# Antibody Fv variants against a bacterial carrier domain-containing protein

Target, a bacterial carrier domain-containing protein (possibly one domain): MAELTAQQHEVAKLLVTTLCLEEVNPEEIVVDEPLFHEGLGLDSIDALELAVAVSNTYGFQLRSGDQQNKKIFSSLAALTDHIEKNRTV

Starting Fv, with heavy (HC) and light (LC) chains each numbered sequentially: VH: QVQLVQSGAEVKKPGASVKVSCKAFGYNLLAHYIHWVRQAPGQGLEWVGWIHPRMGVTRYAQKFQGRVTMTRDTSISTAYMELSRLRSDDTAVYYCARLLYRSSRYGLAYWGQGTMVTVSS VL: DIQMTQSPSSVSASVGDRVTIACQASQSIDNNLNWYQQRPGKAPQLLIYKASTLLSGVPSRFSGSGSGTDFTLTINSLQPEDFATYYCQQLDIDSSTFGGGTKLEIK

Folding the sequences together gives this model.
Amino acid sequence: MAELTAQQHEVAKLLVTTLCLEEVNPEEIVVDEPLFHEGLGLDSIDALELAVAVSNTYGFQLRSGDQQNKKIFSSLAALTDHIEKNRTV
Amino acid sequence: QVQLVQSGAEVKKPGASVKVSCKAFGYNLLAHYIHWVRQAPGQGLEWVGWIHPRMGVTRYAQKFQGRVTMTRDTSISTAYMELSRLRSDDTAVYYCARLLYRSSRYGLAYWGQGTMVTVSS
Amino acid sequence: DIQMTQSPSSVSASVGDRVTIACQASQSIDNNLNWYQQRPGKAPQLLIYKASTLLSGVPSRFSGSGSGTDFTLTINSLQPEDFATYYCQQLDIDSSTFGGGTKLEIK
């Protein structure tokens, strides 16, 4: 059963709207599958844009290190976990 | 249906500039890179560069750096490629193209019909 | 810049033949290689991406293989509509390079 948590659903909506993923239903994102390339098709430009949107929405600054960002943006679950640990709003 | 429709053929003199348009249909222009590829008569394909329409970020092949500018007007779903200081060896068909998926690791699945640019003295 | 060397530049073959086209990168590009077919007067058409993944709707007689620097496009049992020019392409976020093309002609 792969239902999204409320927090995961919120982040999924942000991801879809921020990156204009018109073909993607946020409720159908597989929570543990890769966001990058063969998964949802994100790349490093998408990661930069998403980092800005996450920072603005949740009130903390994402750092721009490639290795950390690859882990943080590895899946919807990973991204949501990071947001929940760091958010101020 | 994803479709890319380009502006019509152009005849230019050496030293002039040309601006080719590429109008996107059937998808959100902001969601996908637009690549530009050219082909001189009887020759192979040559990558010119890409634009990320949402962010406006560009990458150009080294050969074209300083002569090419890629832009877009998102209000009319149109990307542009401008090539300046034209030479006779810039005579080619210029294509716009879009990736199959968002990632740059996928191939160019959707192509415009091409725009012939002829540079003659 | 990455150079893509495609061979042969032309090949003459008959319907029913098996044809192999090679593409070699000047440095490793992992599996970031695409294959295109271009018929005279038409825009290129994507056949294969990520070295070996067939685009939906492309006939199964086409196959791609390789990784790193050496890649191959194979057409099994050549059909009349397969006479065209074929291009390989390295594509990543920073740059792209096409091979010089292979013209496949009917014998």
């Amino acid at each position: 059963m792969a239902e999204l948590t409320a927090q995961q659903h919120e982040v999924a909506k942000l991801l879809v709207t921020t990156l204009c993923l018109e073909e993607v239903n946020p409720e159908e994102i597989v929570v543990d599958e890769p966001l990058f390339h063969e998964g949802l098709g994100l790349d490093s430009i998408d990661a930069l844009e998403l980092a800005v949107a996450v920072s603005n929405t949740y009130g903390f600054q994402l750092r721009s290190g490639d290795q950390q960002n690859k882990k943080i943006f590895s899946s919807l679950a990973a991204l949501t976990d990071h947001i929940e640990k760091n958010r101020t709003v | 249906q994803v479709q890319l429709v380009q502006s019509g053929a152009e005849v230019k003199k050496p030293g002039a500039s040309v601006k080719v348009s590429c109008k996107a249909f059937g998808y959100n222009l902001l969601a996908h890179y637009i690549h530009w590829v050219r082909q001189a008569p009887g020759q192979g394909l040559e990558w010119v560069g890409w634009i990320h329409p949402r962010m406006g970020v560009t990458r150009y092949a080294q050969k074209f750096q300083g002569r090419v500018t890629m832009t877009r007007d998102t209000s009319i779903s149109t990307a542009y490629m401008e090539l300046s200081r034209l030479r006779s060896d810039d005579t080619a068909v210029y294509y716009c193209a879009r990736l199959l998926y968002r990632s740059s690791r996928y191939g160019l699945a959707y192509w415009g019909q091409g725009t012939m640019v002829t540079v003659s003295s | 810049d990455i150079q893509m060397t495609q061979s042969p530049s032309s090949v003459s073959a008959s319907v029913g033949d098996r044809v192999t086209i090679a593409c070699q990168a000047s440095q490793s590009i992992d599996n970031n290689l695409n294959w295109y077919q271009q018929r005279p007067g038409k825009a290129p058409q994507l056949l294969i991406y990520k070295a070996s993944t067939l685009l939906s709707g492309v006939p199964s007689r086409f196959s791609g293989s390789g990784s790193g620097t050496d890649f191959t496009l194979t057409i099994n049992s050549l059909q009349p509509e397969d006479f065209a020019t074929y291009y390989c392409q390295q594509l990543d976020i920073d740059s792209s390079t096409f091979g010089g093309g292979t013209k496949l002609e009917i014998k």

All structures and outcomes here are model predictions, untested by experiment.

## Asparagine at HC 102, tyrosine at LC 50

Asparagine in place of HC Arg102, with tyrosine in place of LC Lys50, is predicted to be damaging. The original residues, in CDR-H3 and CDR-L2, form salt bridges with target Asp46 and Glu38, respectively. Neutral side chains cannot, which may explain the uncertain pose. The starting design remains the current lead.

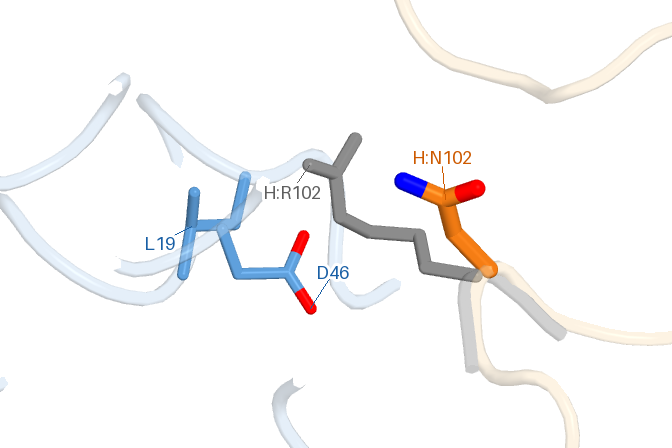
HC Arg102 (old, gray) and Asn102 (new, orange) with target Leu19 and Asp46 (blue), the old binder overlaid on the new pose. Dashes in these pictures mark polar contacts in a single prediction; the description keeps to bonds found in a majority of the models.

## Tyrosine at HC 54, threonine at HC 103

With tyrosine in place of HC Arg54 and threonine in place of HC Ser103, the Fv is less likely to bind, by the model. The CDR-H2 arginine pairs with target Glu49 and hydrogen-bonds to the backbone of target Thr18 and Leu19. No reliable pose emerges, possibly for want of this anchor, though threonine may contribute.

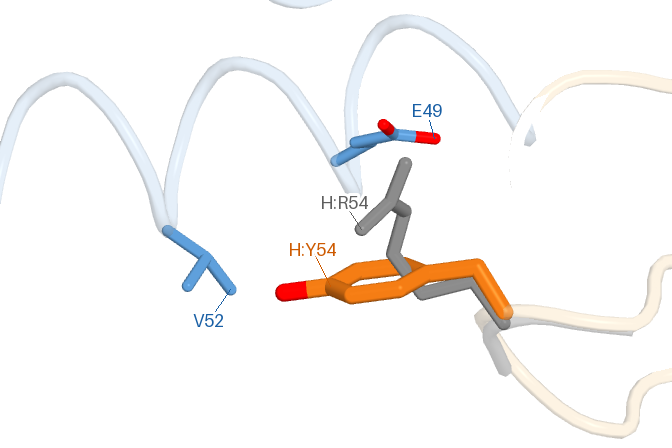
Tyrosine in place of HC Arg54, with target Glu49 and Val52 and the old binder overlaid.

## Lysine at HC 103

Lysine in place of HC Ser103 is predicted to be harmful. The small CDR-H3 serine rests against target Gly41. A long, charged side chain may fit poorly there, although its position is unresolved.

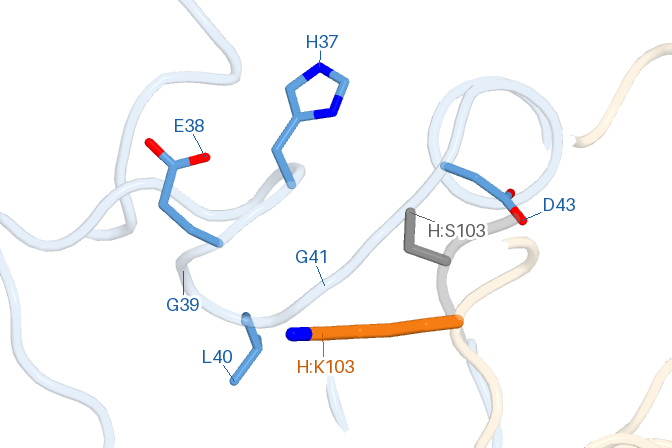
Lysine in place of HC Ser103, with target His37 to Gly41 and Asp43.

## Tyrosines at HC 28 and HC 105

Tyrosines in place of HC Asn28 and HC Arg105 make binding less likely, by the model. The original residues hydrogen-bond to target Glu22 and His37, respectively. Rigid rings may not reproduce that geometry, and the variant cannot be placed reliably.

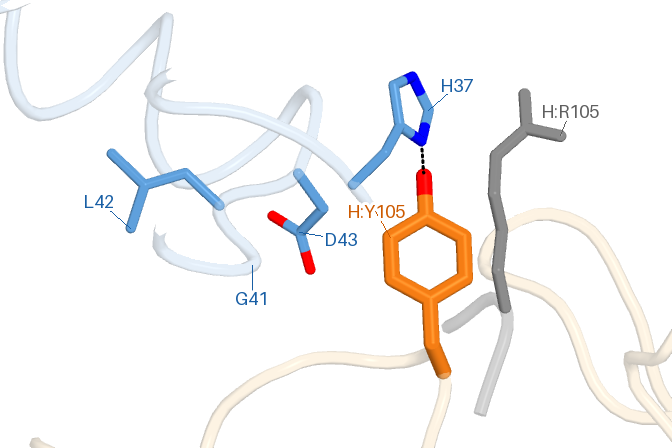
Tyrosine in place of HC Arg105, with target His37 and Gly41 to Asp43.

## Tyrosine at LC 93

Tyrosine in place of LC Ile93 is predicted to be damaging. The CDR-L3 isoleucine makes a hydrophobic contact with target Ile45. A larger, more polar ring may suit this spot less well, but its contacts are uncertain.

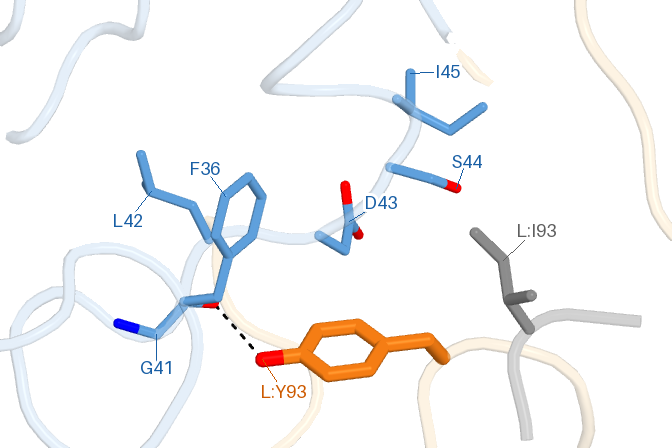
Tyrosine in place of LC Ile93, with target Phe36 and Gly41 to Ile45.

## Isoleucine at HC 52, aspartate at HC 105

Isoleucine in place of HC His52, with aspartate in place of HC Arg105, is predicted to be advantageous. Isoleucine keeps the contact with target Ile45, and aspartate keeps the hydrogen bond to target His37 despite reversing the charge. The unchanged partners do not explain the gain, and neither replacement can be credited alone. Both enter the current lead.

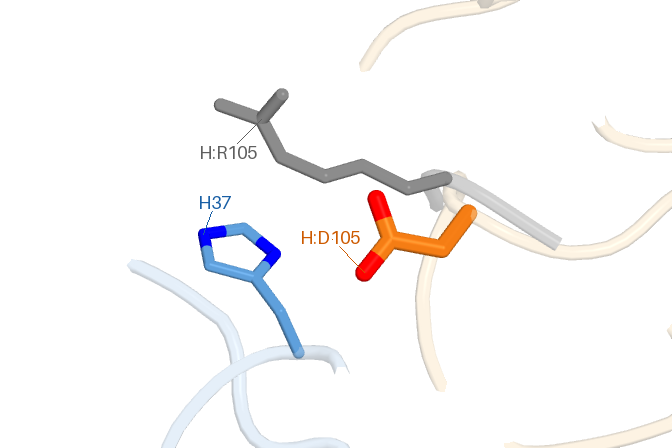
Aspartate in place of HC Arg105, with target His37.

## Serine at HC 31, lysine at HC 103

A variant with serine in place of HC Ala31 and lysine in place of HC Ser103 is far less likely to bind, by the model. HC Ala31 grazes target Cys20, and HC Ser103 grazes target Gly41 and Asp43. The new pose is doubtful. Lysine, already unfavorable alone, probably bears some responsibility.

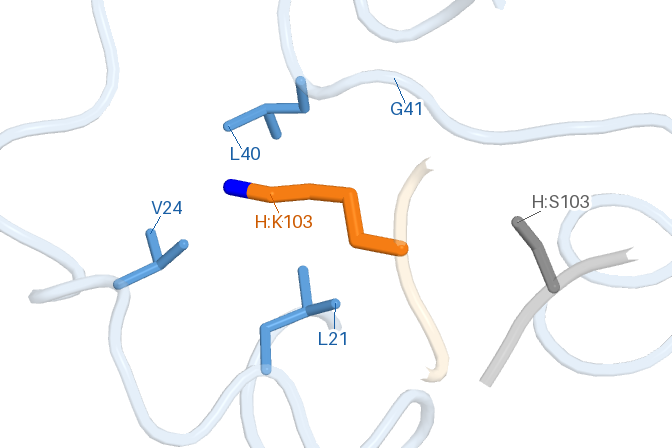
Lysine in place of HC Ser103, with target Leu21, Val24, Leu40 and Gly41 and the old binder overlaid.

## Asparagine at HC 52

Asparagine in place of HC Ile52 is predicted to be helpful and joins the current lead. It still lies against target Ile45, so this contact does not require a hydrophobic residue. Nearby, HC Met55 shifts from target Ile45 to Leu48, suggesting that CDR-H2 settles differently against the helix.

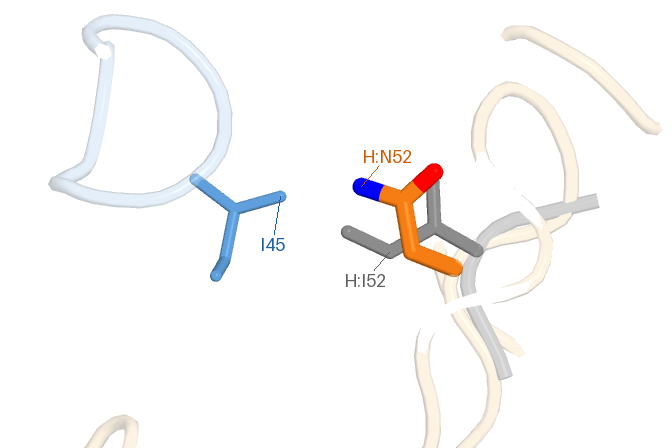
Asparagine in place of HC Ile52, with target Ile45.

## Aspartate at HC 52, glutamate at HC 105

Aspartate in place of HC Asn52, with glutamate in place of HC Asp105, is predicted to be severely damaging. The first brings negative charge toward target Ile45 and its acidic neighbors; the second lengthens the partner of target His37. Either could account for the lack of a dependable pose.

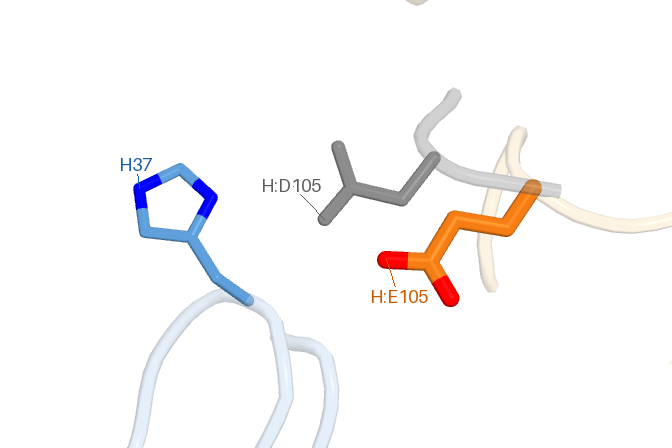
Glutamate in place of HC Asp105, with target His37.

## Lysine at HC 55, tyrosine at HC 102

By the model, binding is much less likely with lysine in place of HC Met55 and tyrosine in place of HC Arg102. Methionine lies against target Leu48 and Glu49, while arginine pairs with target Asp46, contacts Leu21 and hydrogen-bonds to the Leu19 backbone. The pose again becomes uncertain without this arginine, hinting at its importance, though neither variant isolates it.

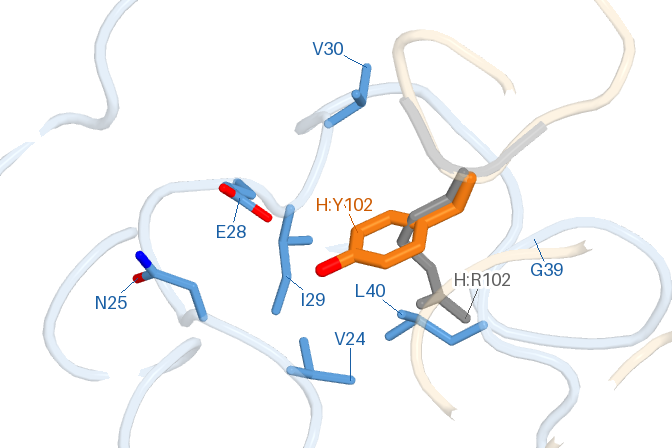
Tyrosine in place of HC Arg102, with target Val24, Glu28 and Leu40 and the old binder overlaid.

## Isoleucine at HC 57

Isoleucine in place of HC Val57 is predicted to be tolerated, with little net change. The longer CDR-H2 side chain makes fuller contact with target Ile45, and HC Ser103 settles against target Gly41. This added packing brings no evident benefit, and the current lead keeps valine.

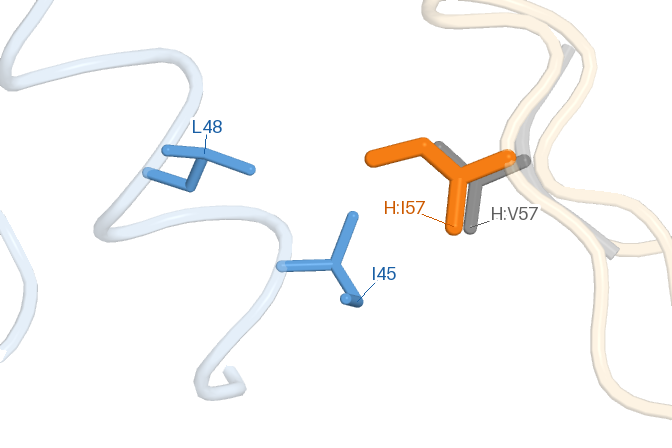
Isoleucine in place of HC Val57, with target Ile45 and Leu48.

## Phenylalanine at HC 104, serine at LC 31

With phenylalanine in place of HC Ser104 and serine in place of LC Asn31, the Fv is more likely to bind, by the model. Neither original residue touches the target consistently. The CDR-H3 phenylalanine only brushes target Asp43, and the CDR-L1 serine finds no lasting partner, so contacts leave the gain unexplained. Both are carried forward.

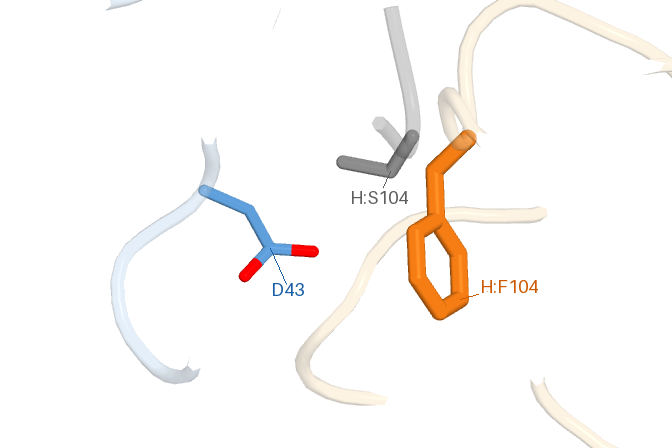
Phenylalanine in place of HC Ser104, with target Asp43.

## Valine at HC 31, arginine at HC 104

Valine in place of HC Ala31, with arginine in place of HC Phe104, is predicted to be very harmful. Alanine lightly touches target Cys20 and Glu22, a loop that branched valine might crowd. Losing the ring beside target Asp43 may also matter, but no trustworthy pose is available to show either effect.

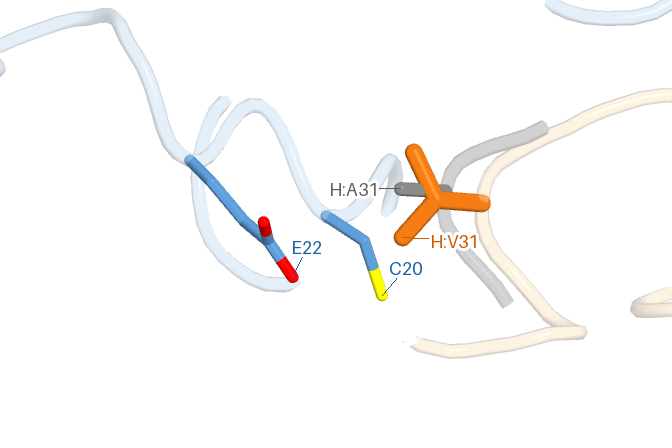
Valine in place of HC Ala31, with target Cys20 and Glu22.

## Tryptophan at HC 52, threonine at LC 93

Tryptophan in place of HC Asn52 and threonine in place of LC Ile93 make binding far less likely, by the model. In the current lead, these positions meet target Ile45 and Asp43, respectively. The new arrangement is uncertain: tryptophan may be too bulky, and threonine offers less packing surface.

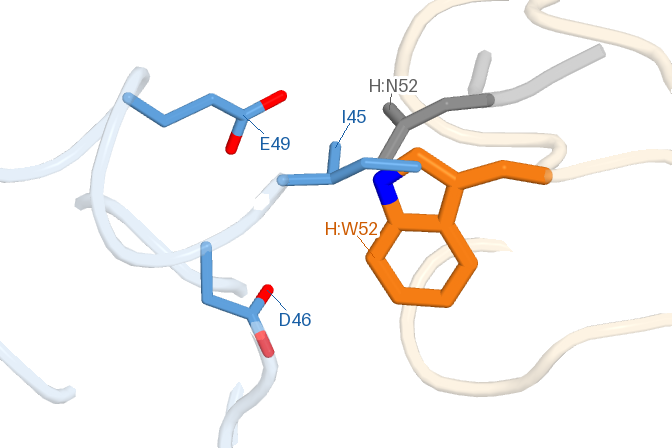
Tryptophan in place of HC Asn52, with target Ile45, Asp46 and Glu49.

## Arginine at HC 33

Arginine in place of HC Tyr33 is predicted to be highly damaging. The CDR-H1 tyrosine both hydrogen-bonds to and leans against target Asp43. Arginine forms a salt bridge instead, while HC Trp50 and HC Asn52 lose their packing against target Ile45. Charge pairing apparently cannot compensate for the poorer fit.

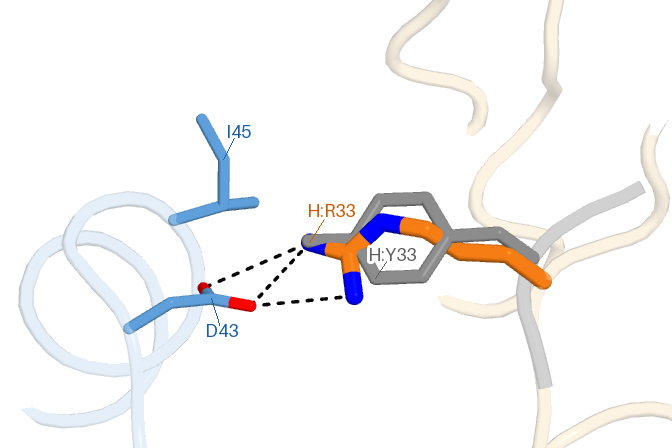
Arginine in place of HC Tyr33, with target Asp43 and Ile45.

## Serine at HC 28, threonine at HC 57

Together, serine in place of HC Asn28 and threonine in place of HC Val57 are predicted to be very harmful. Asparagine's hydrogen bond and packing with target Glu22 give way to a backbone hydrogen bond, and HC Arg54 stops packing against target Cys20. Threonine, like valine, only skims target Ile45. A looser hold on the target loop is plausible, though the replacements are not separated.

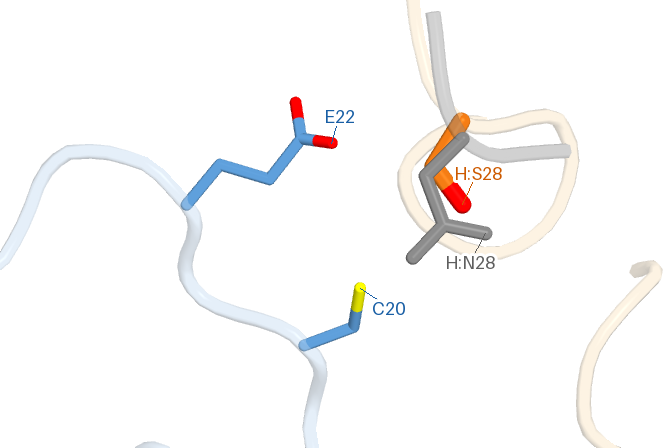
Serine in place of HC Asn28, with target Cys20 and Glu22.

## Tyrosine at HC 28, valine at HC 31

With tyrosine in place of HC Asn28 and valine in place of HC Ala31, binding is much less likely, by the model. Both enlarge CDR-H1 where it meets target Cys20 and Glu22. Crowding or loss of the asparagine hydrogen bond could explain the poorly defined pose.

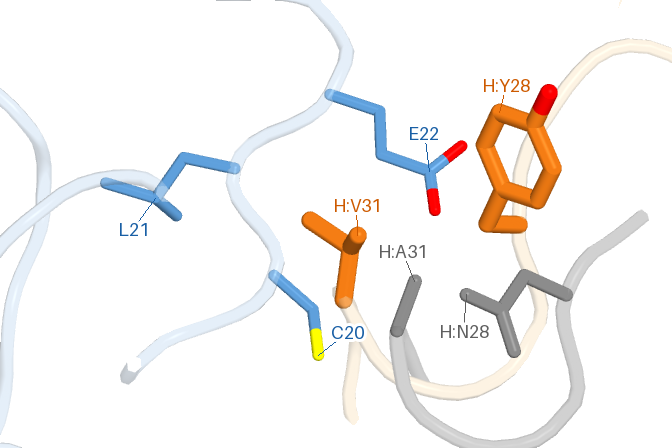
Tyrosine and valine in place of HC Asn28 and HC Ala31, with target Cys20, Leu21 and Glu22.

## Lysine at HC 33, methionine at HC 50

Lysine in place of HC Tyr33, with methionine in place of HC Trp50, is predicted to be severely damaging. Lysine trades tyrosine's hydrogen bond and packing for a salt bridge with target Asp43. Methionine scarcely reaches target Ile45, against which tryptophan rests. Again, a charge pair seems a poor exchange for aromatic packing.

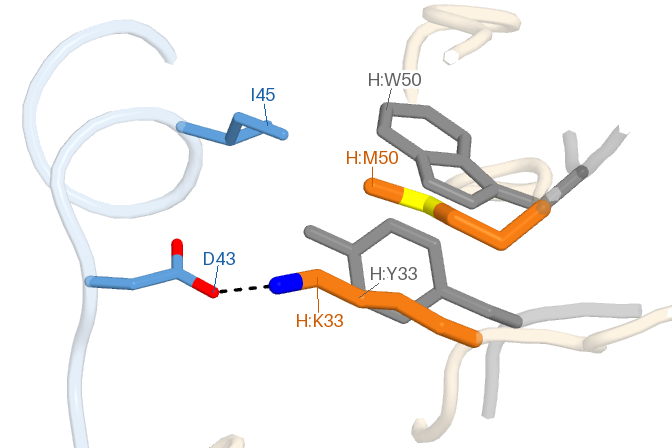
Lysine and methionine in place of HC Tyr33 and HC Trp50, with target Asp43 and Ile45.

## The resulting design

The best design carries HC Asn52, HC Phe104, HC Asp105 and LC Ser31. By the model, it is far more likely to bind than the starting Fv, and its interface is predicted with moderate confidence.

Final Fv: VH: QVQLVQSGAEVKKPGASVKVSCKAFGYNLLAHYIHWVRQAPGQGLEWVGWINPRMGVTRYAQKFQGRVTMTRDTSISTAYMELSRLRSDDTAVYYCARLLYRSFDYGLAYWGQGTMVTVSS VL: DIQMTQSPSSVSASVGDRVTIACQASQSIDSNLNWYQQRPGKAPQLLIYKASTLLSGVPSRFSGSGSGTDFTLTINSLQPEDFATYYCQQLDIDSSTFGGGTKLEIK

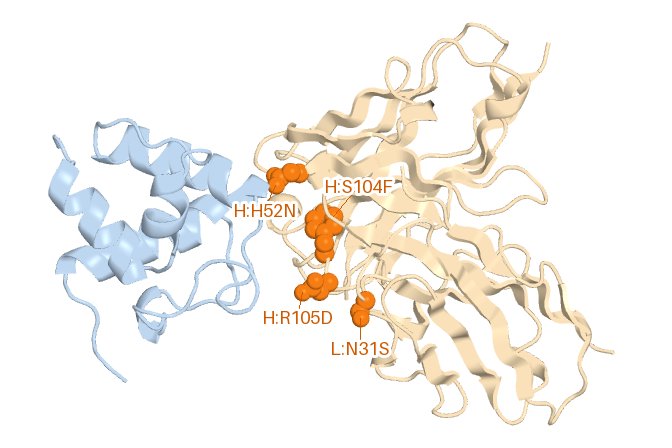
The final complex, with the target pale blue, the binder pale orange and the replaced side chains as orange spheres.

## What the target wants

The predictions favor arginines at HC 54 and HC 102, facing target Asp46 and, for HC 54, Glu49. Target Asp43 is better served by HC Tyr33 than by a positive charge, with LC Ile93 alongside. HC Trp50 and a compact, neutral HC Asn52 suit target Ile45. HC Asn28 hydrogen-bonds to target Glu22, while hydrophobic HC Leu30 and HC Met55 rest against target Cys20 and Glu49.

The predictions disfavor arginine at HC 33, lysine at HC 103 and tyrosine at LC 93. Paired replacements argue more tentatively for keeping both arginines, leaving alanine at HC 31, and avoiding negative charge or great bulk at HC 52.